# Fitting a nanobody to an oily, acidic site

A surface that mixes oily and acidic side chains poses a chemical problem: a binder must cover the oily ones without cutting the charged ones off from water or a polar partner. The site explored here, on a bacterial putative pterin-4-alpha-carbinolamine dehydratase, was such a surface. All structures, and all judgments of whether binding rose, fell or held steady, were computed rather than measured.

Target sequence: MTTELLSDEQIATALQDLPDWTRSGDEISRTVQAESFPAAIALVDRVAEAAERAGHHPDIDIRWRTVTFTLSTHSAGGLTGRDIDLARQIDELAR

Starting nanobody: QVQLQESGGGLVQAGGSLRLSCAASEHADSIKFMGWFRQAPGKEREFVAAIFWSGGSTYYADSVKGRFTISRDNAKRTQYLQMSSLKPEDTAVYYCAALIRFSEGGSVYSALYWGQGTQVTVSS

Nanobody numbering is sequential along the chain. Initially, the binder's F33, F47, A50 and F52 gathered around the target's F37. The binder's CDR3 loop ran along target residues H57 to I62 and reached V44 and D45 on a helix. Each round mutated the best design so far, called the reference.

## 1. F52L and L112D

Bearing F52L in CDR2 and L112D in CDR3, the binder was predicted to bind far less strongly. No reliable pose emerged. F52 had rested on the target's F37 and I62, and L112 on its V44 and D45. Leucine offers less flat surface than phenylalanine, and an aspartate could repel target D45, so either mutation might have been responsible. Neither was kept.

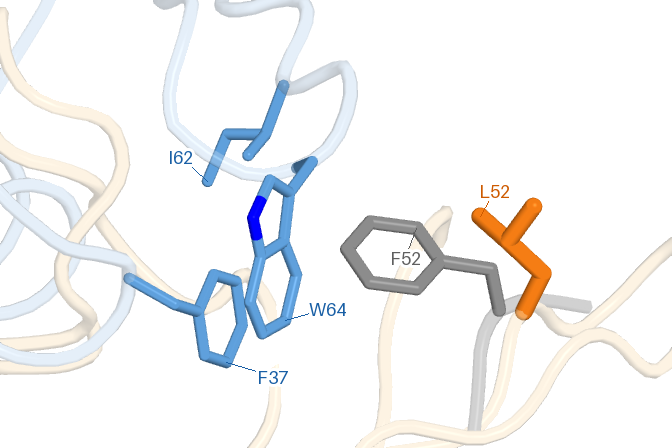
F52L overlaid on the earlier pose near target F37, I62 and W64, with the old side chain gray, the new one orange and target residues blue. Only one of the repeated predictions is pictured each time, with dashes for its possible hydrogen bonds; the discussion ignores those that don't recur across predictions.

## 2. K32H, S57D, S103R and V108R

The variant combining K32H, S57D, S103R and V108R was predicted to bind better. In CDR1, K32 had formed a salt bridge with target D61. H32 instead packed on target I62 and hydrogen-bonded to its backbone, while the binder's R101 took up D61. In CDR3, R108 preserved valine's packing on target D59 and added salt bridges to that residue and target E27, a plausible benefit on an acidic surface.

Binder positions 57 and 103 made no lasting contact before or after. No single mutation could be credited, and all four entered the reference.

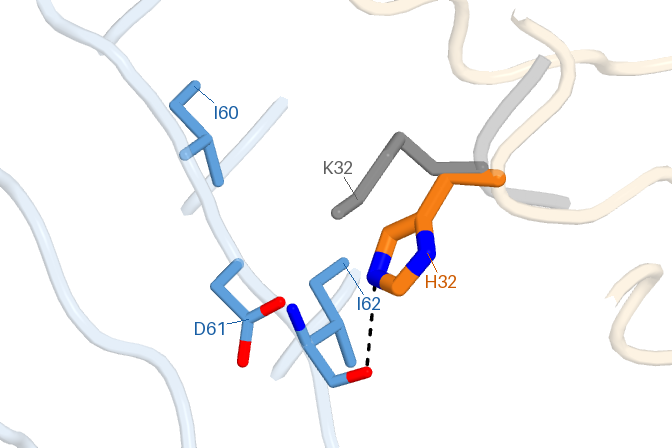
K32H beside target I60, D61 and I62.

## 3. Y109F

Y109F, in CDR3, left the binder about as potent as the reference in the prediction. Either ring packed on the target's H57, suggesting that the tyrosine hydroxyl contributed little. The binder's L112 regained a contact with target V44 that had lapsed in round 2, but the reference stayed unchanged.

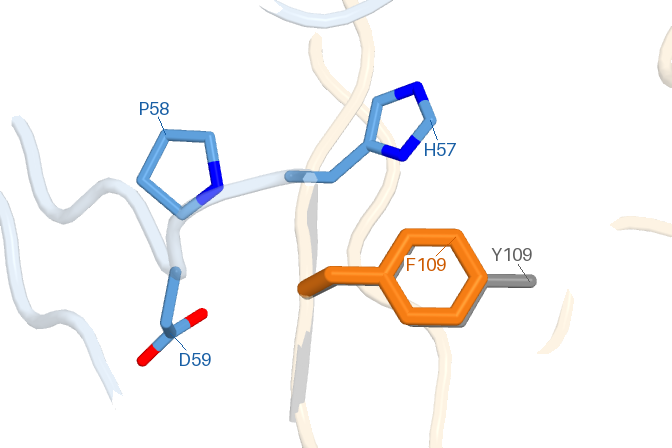
Y109F near target H57, P58 and D59.

## 4. H32Y, R108G, Y109F and S110T

With H32Y, R108G, Y109F and S110T, predicted binding was far weaker, and the variant was dropped. It could not be placed confidently on the target. Glycine removed the charge that had paired with target E27 and D59, and tyrosine enlarged the ring beside target I62. Threonine added a methyl group where S110 had hydrogen-bonded along target P58, D59 and I60. Y109F had been harmless alone, so suspicion fell on the other three.

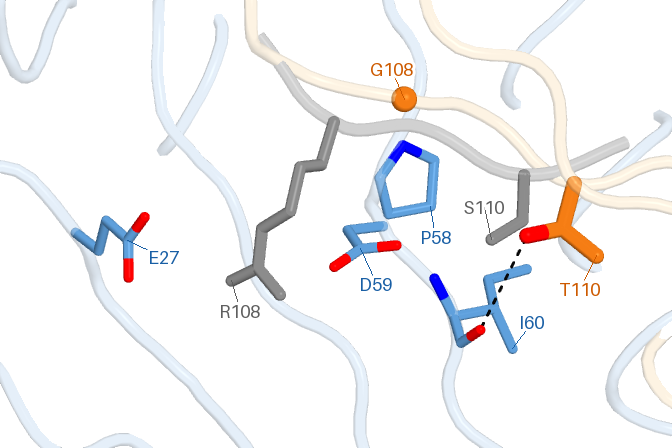
S110T and R108G with target E27, P58, D59 and I60.

## 5. Y59G and Y109F

As for the Y59G and Y109F variant, it was expected to bind better. The binder's Y59, in CDR2, had packed on target W64, which glycine only grazed. The binder's D57 now settled against W64 and formed a salt bridge with target R63, and its F52 also reached R63. F109 still lay on target H57.

Since Y109F alone had changed little, Y59G was the likelier cause, perhaps because removing the ring let CDR2 sit closer. Both mutations were carried forward.

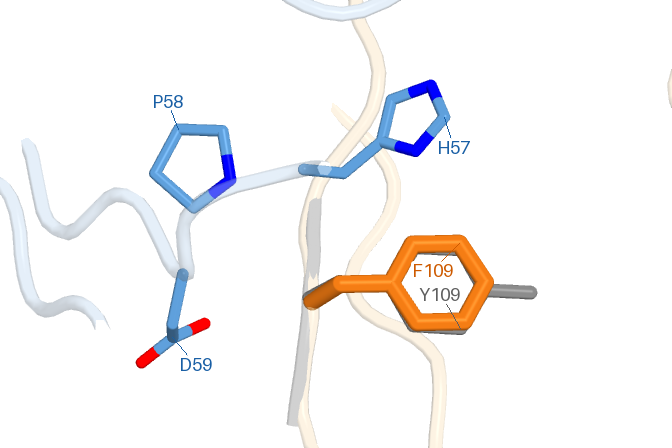
Y109F alongside target H57, P58 and D59.

## 6. F52A and G105S

F52A and G105S rendered the binder far less potent in the prediction and were discarded. F52 had covered the target's F37, I62, R63 and W64, whereas alanine held none of them. In CDR3, S105 lost glycine's faint touch on target H74. The binder's D57 salt bridge and its W114 hydrogen bond to target D45 also disappeared. Losing the ring seemed the larger injury, although it was not tested alone.

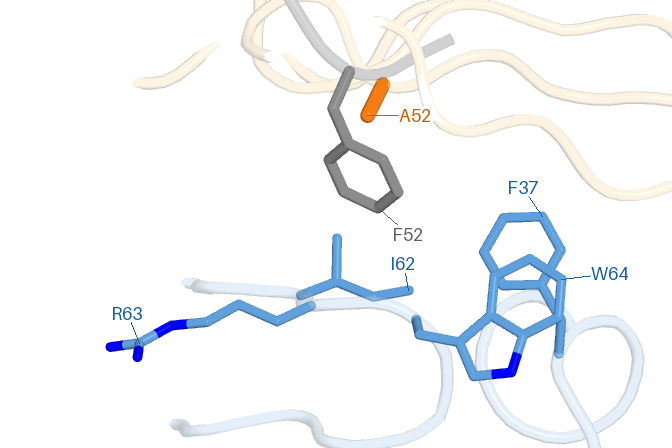
F52A with target F37, I62, R63 and W64.

## 7. F52I and L112W

Carrying F52I and L112W, the binder was computed to bind far less strongly, so the reference stood. Of the ring's former partners, I52 retained only target I62. W112 kept leucine's packing on target V44 and D45, reached A48 and hydrogen-bonded to D45. Meanwhile, the binder's W114 lost its own bond to D45, and its D57 parted from target R63. The extra contacts on the helix apparently could not offset the losses.

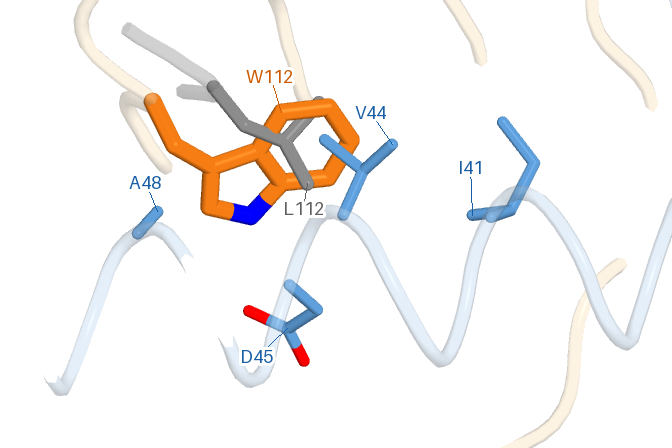
L112W against target I41, V44, D45 and A48.

## 8. D57L

The D57L variant was predicted to bind worse and was set aside. Leucine still packed on target W64 but could not reproduce aspartate's salt bridge with R63. The binder's F52 also slipped off R63 and W64, and its F33 left target F37. An acid seemed to suit this spot better than an oily group, possibly by helping to position its neighbors.

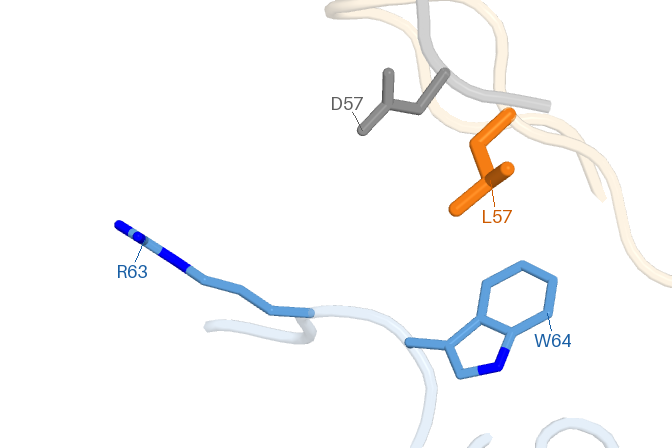
D57L next to target R63 and W64.

## 9. F33G and L112E

F33G and L112E made the binder far less potent than the reference in the model, which gave no dependable pose. F33, in CDR1, had packed on the target's F37, I41 and I62, and glycine left no side chain to cover them. Glutamate put a negative charge where leucine had met target V44 and D45. Either could have disrupted the fit, and neither was retained.

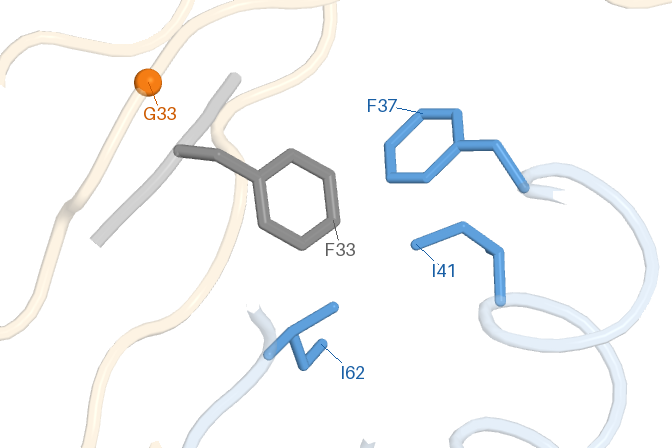
F33G with target F37, I41 and I62.

## 10. F33L, S54R, R108G and S110T

Bearing F33L, S54R, R108G and S110T, the binder was expected to bind less strongly, and the set was rejected. L33 held target I41 but not F37 or I62. In CDR2, S54 had brushed target R63, while R54 found no steady partner. G108 gave up the salt bridge and most of the packing on target D59. T110 preserved serine's hydrogen bonds, although the binder's L99 came away from target I60. The cost could not be assigned to one mutation.

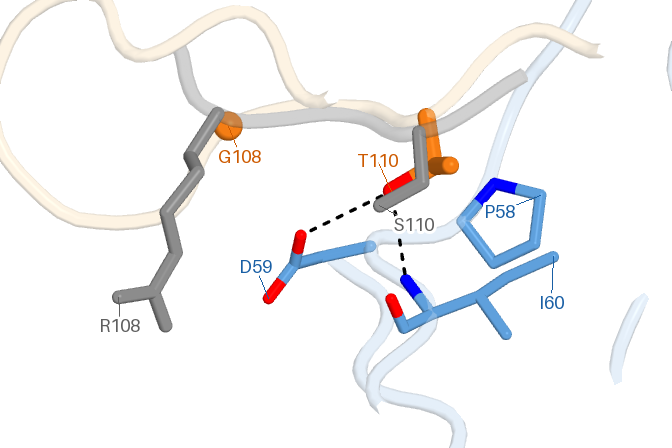
S110T and R108G beside target P58, D59 and I60.

## 11. F52K and L112N

For the F52K and L112N variant, predicted binding was far worse, with no trustworthy pose. Lysine replaced a ring lying on target F37, I62 and W64 with a charge near target R63. Asparagine put a polar group where leucine had touched target V44. Both plausibly made these surfaces costlier to bury, and the reference remained.

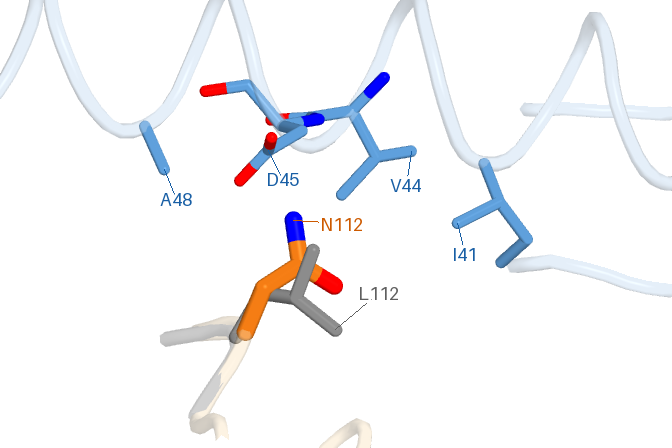
L112N overlaid on the earlier pose, with target I41, V44, D45 and A48.

## 12. S54T, D57Y, G59L and L99T

S54T, D57Y, G59L and L99T together left the binder far less potent by prediction, and none was adopted. Without a confident pose, only the old contacts offered clues. T54 added bulk near target R63, Y57 removed the acid paired with it, and L59 refilled space beside target W64. In CDR3, T99 shortened a side chain that had packed on target I60.

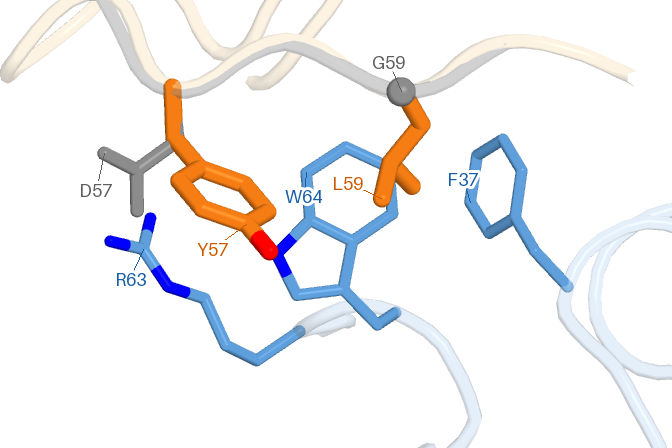
D57Y and G59L overlaid on the earlier pose, near target F37, R63 and W64.

## 13. T58V

With T58V in CDR2, the binder was predicted to bind with roughly unchanged strength. Threonine and valine have similar shapes, and each only skimmed target W64, so the hydroxyl probably mattered little. The reference kept T58.

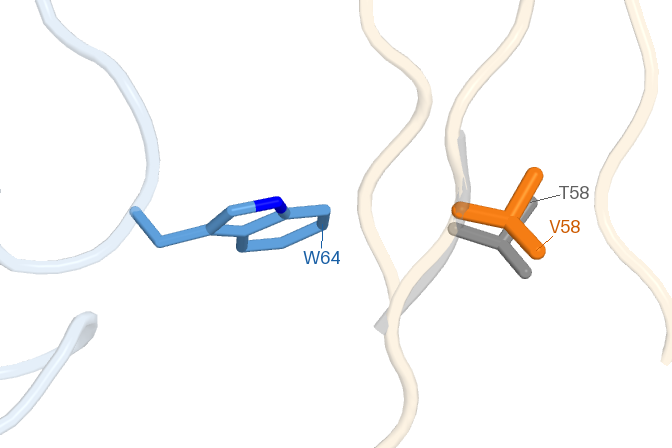
T58V near target W64.

## 14. F33L

The variant with F33L alone was computed to bind better and became the reference. Leucine kept target I62 while releasing F37 and I41. The binder's F47 then reached I41, and its L99 gained target V44 and I62. A smaller oily side chain may have let these neighbors close in.

Some contacts lapsed, including the salt bridge from binder D57 to target R63, which was therefore not essential. The result also suggested that the loss in round 10 arose from the accompanying mutations or their combination with F33L.

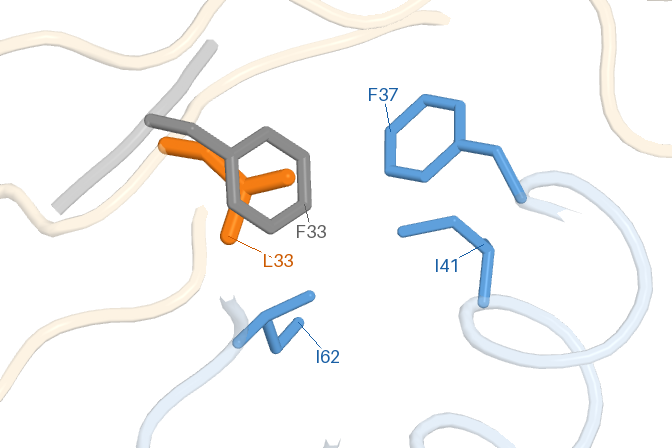
F33L with target F37, I41 and I62.

## 15. F52Y, L99I, S110A and L112T

F52Y, L99I, S110A and L112T rendered the binder far less potent in the calculation and were abandoned. No convincing pose was found. Y52 added a hydroxyl near target F37, I62 and W64, and I99 changed the shape that had fitted target V44, I60 and I62. A110 removed a hydrogen-bonding hydroxyl beside target D59, while T112 shortened the side chain on target D45 and A48. Their individual effects remained unresolved.

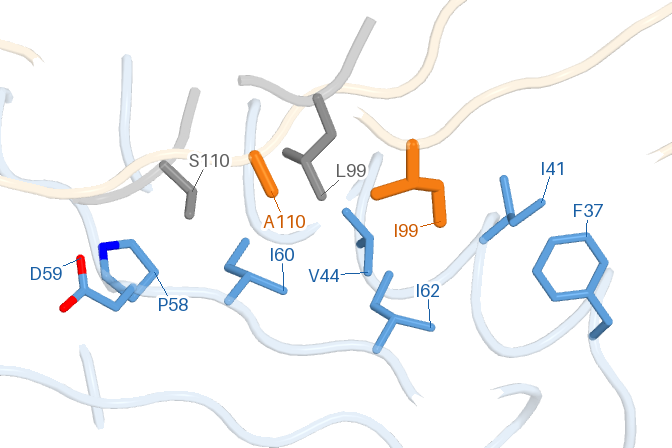
S110A and L99I among target F37, I41, V44, P58, D59, I60 and I62.

## 16. S110Y

Bearing S110Y, the binder was predicted to bind far less strongly, so serine stayed. S110 had made a backbone-to-backbone hydrogen bond with target P58 and had also bonded to D59 and the I60 backbone. Tyrosine retained only the contacts with I60. The binder's L33, F47 and L99 lost target I62, I41 and V44, respectively, suggesting that the bulky ring had pried the surfaces apart.

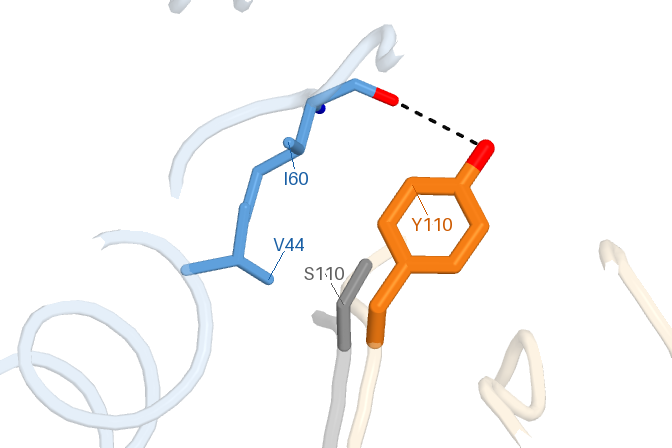
S110Y near target V44 and I60, with the old binder overlaid on the new pose.

## What this target wants from a binder

The best design was the reference from round 14, carrying K32H, F33L, S57D, Y59G, S103R, V108R and Y109F. It had a confidently modelled interface and was predicted to bind far better than the starting nanobody.

Final sequence: QVQLQESGGGLVQAGGSLRLSCAASEHADSIHLMGWFRQAPGKEREFVAAIFWSGGDTGYADSVKGRFTISRDNAKRTQYLQMSSLKPEDTAVYYCAALIRFREGGSRFSALYWGQGTQVTVSS

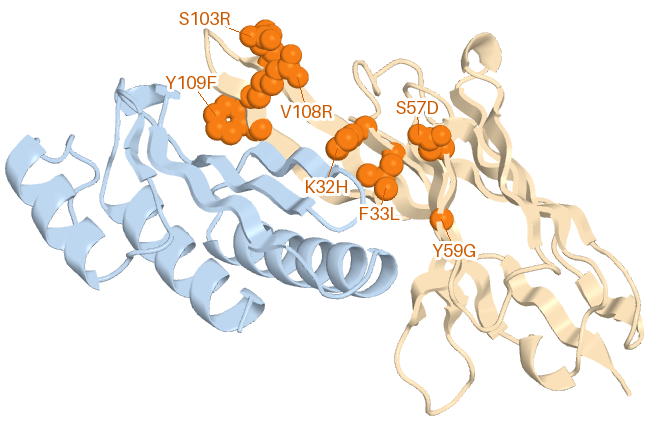
The final complex, with the target pale blue, the binder pale orange and side chains that differ from the start as orange spheres.

The predictions favored closely fitted oily side chains over the target's F37, I41, V44, I60 and I62, supplied by the binder's L33, F47, F52 and L99. Bigger was not always better: leucine beat phenylalanine at binder position 33, and glycine appeared preferable to tyrosine at 59. Every variant replacing F52 or L112 fared far worse, although neither was changed alone.

For the polar features, the predictions favored a small hydrogen-bonding residue at binder position 110, against target P58 to I60. The best design also placed R101 and R108 at the target's acidic strand, H32 on the I62 backbone and D57 beside W64. Either ring tested at binder position 109 served against target H57.

The predictions argued most directly against bulk at binder position 110 and leucine at 57. More tentatively, they discouraged losing the ring at 52, stripping the side chain from 33 or 108, and placing an acid at 112 beside the target's D45.